Substitutions in an antibody Fv against a bacterial GIY-YIG domain-containing protein

The target is a bacterial GIY-YIG domain-containing protein: MHFAYMVRCSDNSLYSGYTKGNGPEKRIEMHNRGIGSKYTRARLPVKLVYFEKFQSKSEAMKREYAFKKLNKKQKEKLVKEFGME

The starting Fv, numbered sequentially along each chain: VH: DVQLQESGPSLVKPSQTLSLTCSVTGDVDGIWQDSWIRKFPGNRLEYMGYVWIIGGLYYNPSLKSRISITRDTSKNQYYLDLNSVTTEDTATYYCANSFSEYWGQGTLVTVSA VL: DIVLTQSPATLSVTPGNSVSLSCRASQSDFPLIHWYQQKSHESPRLLIKAAKRLESGIPSRFSGSGSGTDFTLSINSVETEDFGMYFCQQYQSSPPTFGGGTKLEIK

Structure prediction before any mutation:
Amino acid sequence: MHFAYMVRCSDNSLYSGYTKGNGPEKRIEMHNRGIGSKYTRARLPVKLVYFEKFQSKSEAMKREYAFKKLNKKQKEKLVKEFGME
Amino acid sequence: DVQLQESGPSLVKPSQTLSLTCSVTGDVDGIWQDSWIRKFPGNRLEYMGYVWIIGGLYYNPSLKSRISITRDTSKNQYYLDLNSVTTEDTATYYCANSFSEYWGQGTLVTVSA
Amino acid sequence: DIVLTQSPATLSVTPGNSVSLSCRASQSDFPLIHWYQQKSHESPRLLIKAAKRLESGIPSRFSGSGSGTDFTLSINSVETEDFGMYFCQQYQSSPPTFGGGTKLEIK
Repeated sequence: MHFAYMVRCSDNSLYSGYTKGNGPEKRIEMHNRGIGSKYTRARLPVKLVYFEKFQSKSEAMKREYAFKKLNKKQKEKLVKEFGME
Repeated sequence: DVQLQESGPSLVKPSQTLSLTCSVTGDVDGIWQDSWIRKFPGNRLEYMGYVWIIGGLYYNPSLKSRISITRDTSKNQYYLDLNSVTTEDTATYYCANSFSEYWGQGTLVTVSA
Repeated sequence: DIVLTQSPATLSVTPGNSVSLSCRASQSDFPLIHWYQQKSHESPRLLIKAAKRLESGIPSRFSGSGSGTDFTLSINSVETEDFGMYFCQQYQSSPPTFGGGTKLEIK
């Protein structure tokens, strides 16, 4: 299964990514163990605040790419509307 | 808060294109997605698709090449075109924000000869 | 697509009594459920987001619970303004999908 996700970092920033698996939780665990990315490694702990499941890698990566083009206000609105925080 | 309002014809003939506009006001700077949803007679809701403010696009496979969702961000307007309509496309059409926190008032579109 | 099955299809209740509405997802892959109320000739109104979070301005007699595949909307002490349609929606898997609805009506 393919996921696009966002995490809330310790400095209150948002980080977006792509992952494959049975859910985004293993990827979040990897981030919190410091083996996820350079960005999140400097900003632990991180908390999952958005995720969406896709049928294909291509669709999930398109979504993840689109996240990187959103500004801060738009990302915060997405996270608020999703409702995990 | 944001406000959404649908506009367009209430009657469309079979085989024509149904065209609707969603006008968005209020806190428009926070908008990242506009969605179209329709409610058939009998209360069934169908998610039709969405457009992101920056290029992302999704169409429900059930509508395939009949649907087009576009935007004009300078006007804060979003557009639905549904081609080759039949009487089975008779529904109340809504626009909504990203995860459907806010909905427009809805517009009934009847497809009839 | 994730199928959401709502039950019962119709629920008759006397004002003052409490009810529970069910939404069951066809897959357990982290479905987050929104709950909506829709009265005749109105647009849907968001009540509960992410299964449990009461939306601002919604009376506290409404609550949501559940996880995985089974989700419940509870209304404690139903009031006359609560009659209407209730829908659940998942938004984690594309396409977002809606349940078939539960009609809450006066007994």

All structures and outcomes here are model predictions, and none has been checked by experiment.

Q: What does VL Q92->M in CDR-L3 do to the starting design?

A: It underperforms in silico. The glutamine rests against target F51 and shares a backbone hydrogen bond with target K53. With methionine the complex cannot be placed reliably, so the cause is unclear. The starting design remains the parent, the design each step is compared with.

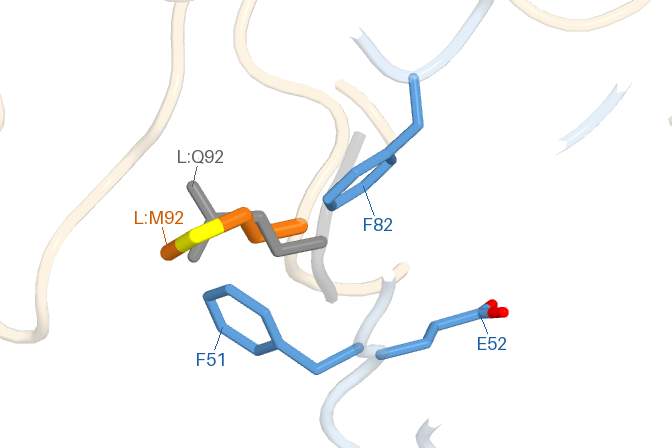
VL Q92->M beside target F51, E52 and F82, with the old side chain gray, the new one orange and target residues blue. Throughout, dashed lines are the polar contacts of just the one model drawn; only those that persist from model to model count as bonds in the text.

Q: How does the neighboring VL S93->Q fare?

A: The modelled interaction gets stronger, and this becomes the parent. Serine and glutamine both only graze target K53. Elsewhere, VH F99 gains a backbone hydrogen bond to target E81, while VH Q33 loses its bond to target R63. The local contacts do not explain the gain.

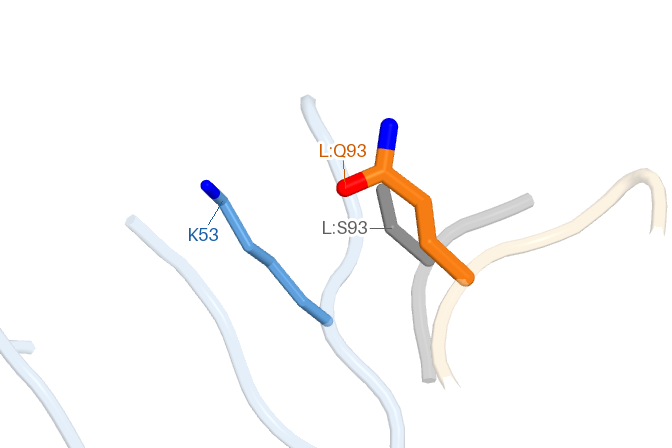
VL S93->Q near target K53.

Q: What follows from VH Y50->S in CDR-H2?

A: The variant is inferior by the score. Tyrosine hydrogen-bonds to R63 on a target helix, and serine, probably too short, makes no steady contact. VH I54 and VL S94 pick up contacts, but VH F99 loses its bond to target E81.

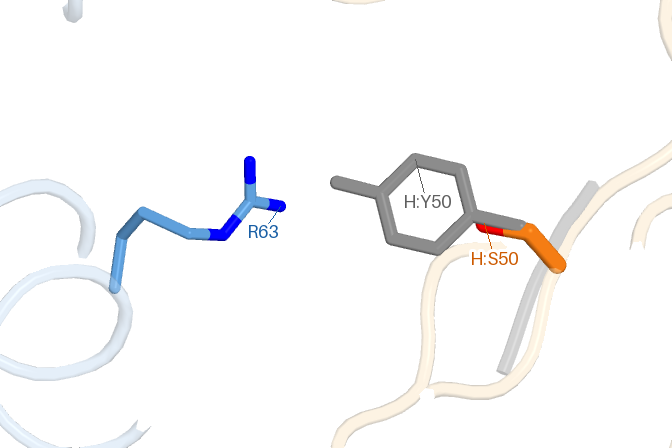
VH Y50->S near target R63.

Q: What happens when VH Y50->F, VH E101->R, VL R53->Y and VL Q92->T are combined?

A: The design is about level in silico, so the parent stays. VH F50 lacks the hydroxyl that bonds to target R63. VH R101 trades a salt bridge with target K77 for one with E81, removing a like-charge pairing. VL Y53 bonds to the backbone of target M84 instead of G83 and E85, and VL T92 adds contact with target F82. The pose also shifts, moving the VH D27 salt bridge from target K73 to K77. Gains and losses may cancel.

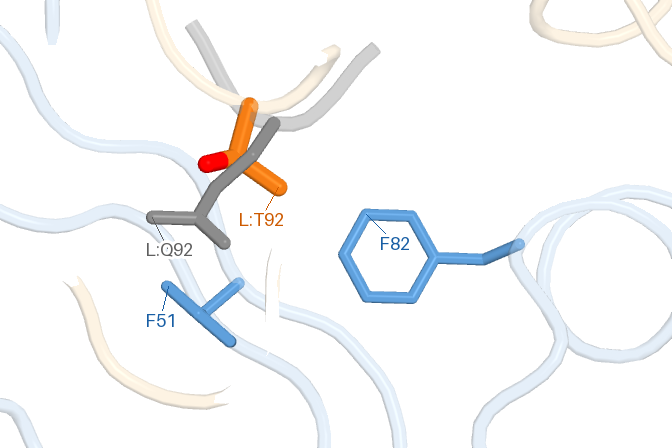
VL Q92->T beside target F51 and F82.

Q: What is the effect of VH Y102->R in CDR-H3?

A: The modelled interaction gets weaker. Tyrosine brushes target K77, whereas arginine finds no steady partner, and the VH F99 bond to target E81 disappears. A positive charge may be unwelcome beside that lysine.

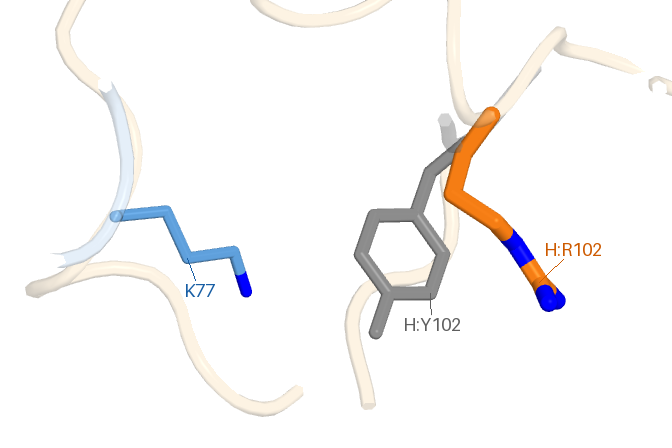
VH Y102->R near target K77.

Q: How do VH G30->S, VH S98->V, VH Y102->M and VL A50->V fare together?

A: They underperform badly in silico, and no reliable pose emerges. In the parent, VH G30 and Y102 lightly touch the target helix carrying K77, VH S98 hydrogen-bonds to target E81, and VL A50 lies against target G83. Valine cannot make that side-chain bond, and either valine could crowd its site, but no substitution can be singled out.

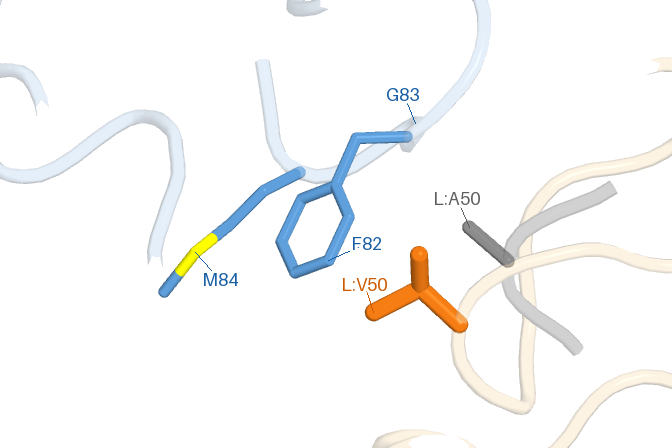
VL A50->V beside target F82, G83 and M84.

Q: What does VH Y50->Q do?

A: By the score it is inferior to the parent. Glutamine can form hydrogen bonds, yet it only skims target R63, and VH W32 loses contact with target K77. Polarity alone seems insufficient, and tyrosine's rigid ring may be what positions its hydroxyl.

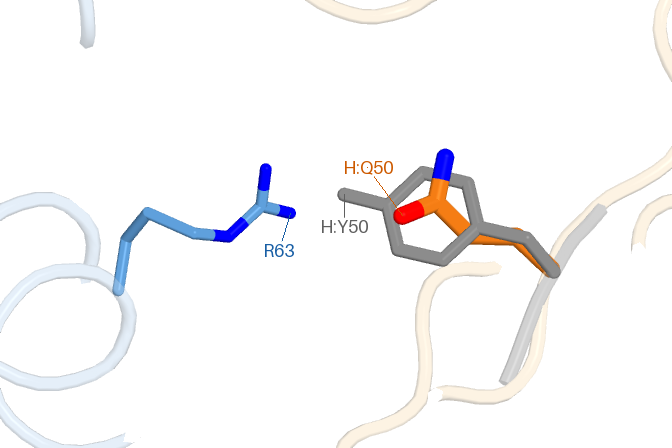
VH Y50->Q near target R63.

Q: What comes of VH S98->G in CDR-H3?

A: It outperforms the parent in silico and replaces it. The serine's hydrogen bond to target E81 goes, leaving only faint contact, but VH W32 now bonds to E81 and VH I54 meets target A66. Removing the side chain may let nearby residues settle against the glutamate.

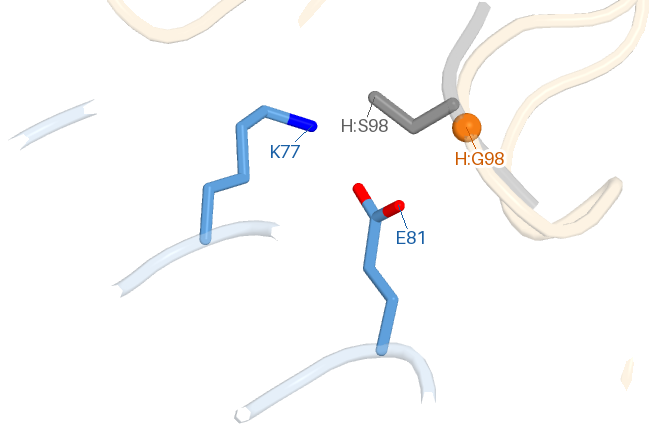
VH S98->G beside target K77 and E81.

Q: What happens with VH W52->E in CDR-H2?

A: The modelled interaction gets much weaker. Tryptophan covers target R63, A66, F67, L70 and L78, a largely nonpolar patch. Glutamate offers only a salt bridge with R63, and the hydrogen bonds from VH Y50 and VL Q92 vanish too. A charge pair apparently cannot replace that broad packing.

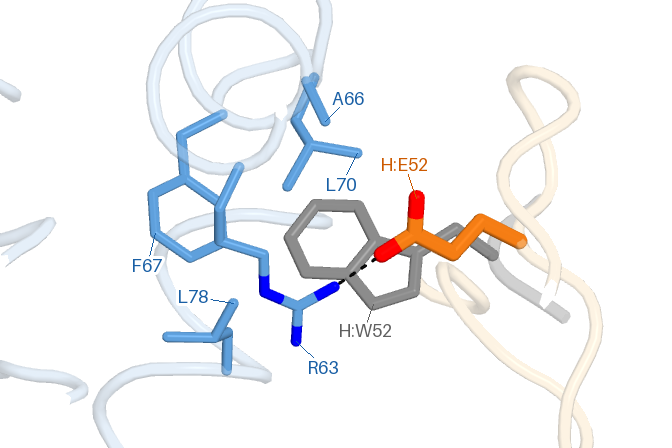
VH W52->E beside target R63, A66, F67, L70 and L78.

Q: What do VH I54->H, VH F99->Y, VL R53->E and VL Y91->G do as a set?

A: The result is far inferior by the score. VH H54 gains a bond to the backbone of target K69 but leaves A66. VH Y99 bonds to target Y50 but leaves L78. VL E53 loses the arginine's bond to the backbone of target E85, and VL G91 gives up both packing and a hydrogen bond at target F82. VH W32 also loses its bond to target E81. Removing the VL Y91 ring is a plausible cause, though it is not isolated.

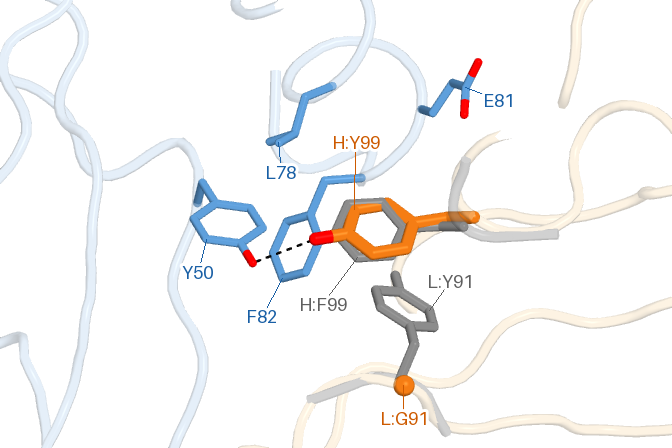
VH F99->Y and VL Y91->G beside target Y50, L78, E81 and F82.

Q: How does VL L32->F in CDR-L1 compare with the parent?

A: In silico, it underperforms. Leucine sits against target F82 and M84, and phenylalanine keeps both while also reaching F51. The contacts do not account for the decline, although the larger ring may fit less comfortably.

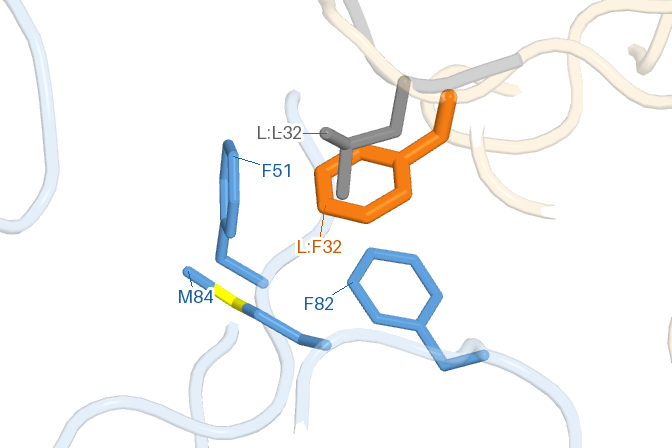
VL L32->F beside target F51, F82 and M84.

Q: What results from VH G30->S, VH Q33->R, VH I54->V and VH G56->Y together?

A: This design is superior by the score and becomes the parent. VH S30 lies against target K73 and K77, which glycine only grazed. VH V54 keeps target A66 and K69, and VH Y56 adds packing on target K62, R63 and A66 where glycine had none. VH R33 brings a like charge near target R63, where glutamine had no steady contact. Elsewhere, VH N97 bonds to target E81 and VH E101 pairs with K77. The extra packing may help, but the credit belongs to the group.

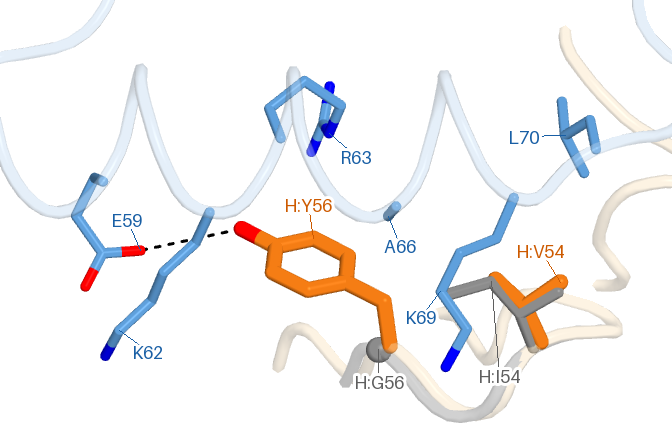
VH I54->V and VH G56->Y beside target E59, K62, R63, A66, K69 and L70.

Q: What do VH S30->H, VH Y50->R, VH G98->D and VL F30->M produce?

A: A much weaker modelled interaction results. VH H30 bonds to target K77 but leaves K73. VH R50 pairs with target E52, yet replaces the hydrogen bond to R63 with a like-charge encounter. VH D98 loses even faint contact with target E81, and VL M30 leaves target E25. VH R33 gains a salt bridge to target E81, while CDR-H1 loses its earlier links to K73 and Q74. Charge repulsion at VH 50 and 98 may contribute.

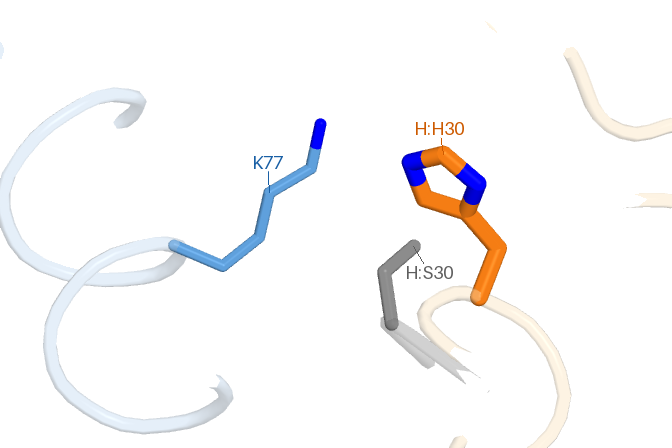
VH S30->H near target K77, with the old binder laid onto the new pose.

Q: What does VL F30->L in CDR-L1 do?

A: The score is essentially unchanged, and the parent is kept. Phenylalanine lies against target E25, whereas leucine lies against target K53. The aromatic ring seems dispensable here.

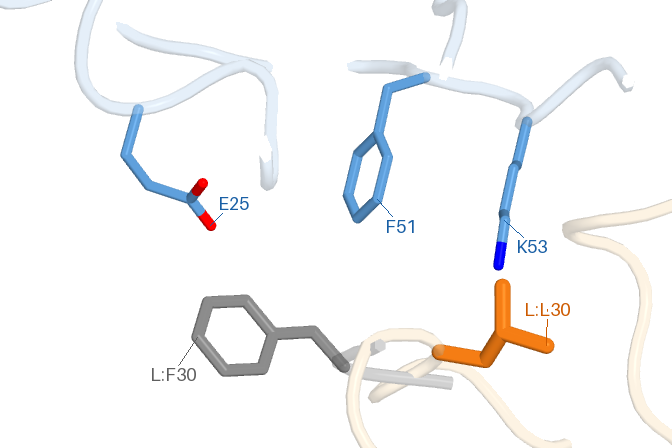
VL F30->L beside target E25, F51 and K53.

Q: How does VH E101->D in CDR-H3 fare?

A: It roughly ties in silico, so the parent stands. The shorter aspartate loses the salt bridge with target K77 and stays near the like-charged E81. VH Y102 gains a bond to K77, while VH N97 and F99 lose theirs to E81. That salt bridge appears not to be essential.

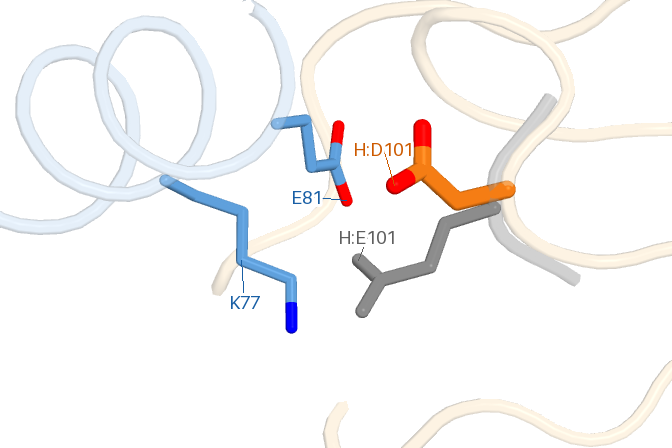
VH E101->D beside target K77 and E81.

The best design carries VH G30->S, Q33->R, I54->V, G56->Y and S98->G, plus VL S93->Q. It far outperforms the start in silico, with a confidently predicted interface: VH: DVQLQESGPSLVKPSQTLSLTCSVTGDVDSIWRDSWIRKFPGNRLEYMGYVWIVGYLYYNPSLKSRISITRDTSKNQYYLDLNSVTTEDTATYYCANGFSEYWGQGTLVTVSA VL: DIVLTQSPATLSVTPGNSVSLSCRASQSDFPLIHWYQQKSHESPRLLIKAAKRLESGIPSRFSGSGSGTDFTLSINSVETEDFGMYFCQQYQQSPPTFGGGTKLEIK

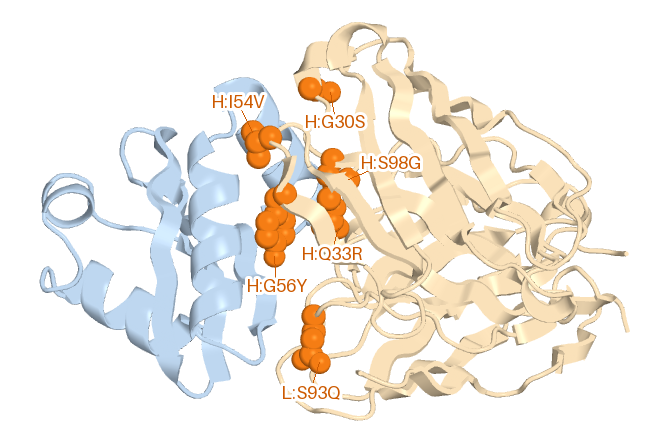
The whole final complex, with the target pale blue, the binder pale orange and side chains that differ from the start as orange spheres.

The predictions favor aromatic cover on the target's nonpolar helical surfaces: VH W52 over R63, A66, F67 and L70, VH W32 over L70 and L78, and VH F99 and VL Y91 around F82. The evidence is most direct for VH W52. They also favor tyrosine at VH 50 to reach target R63, glycine at VH 98 beside target E81, leucine at VL 32 and glutamine at VL 93. VH S30, R33, V54 and Y56 are supported only as a group. At the edges, VH D27 and VL D29 supply acids for target K73 and K53, while VL 30 tolerates leucine and VH 101 tolerates aspartate.

The predictions argue against glutamate at VH 52, serine or glutamine at VH 50, arginine at VH 102, phenylalanine at VL 32 and methionine at VL 92. A new salt bridge or added contact does not by itself improve predicted binding, particularly when it costs broad nonpolar packing.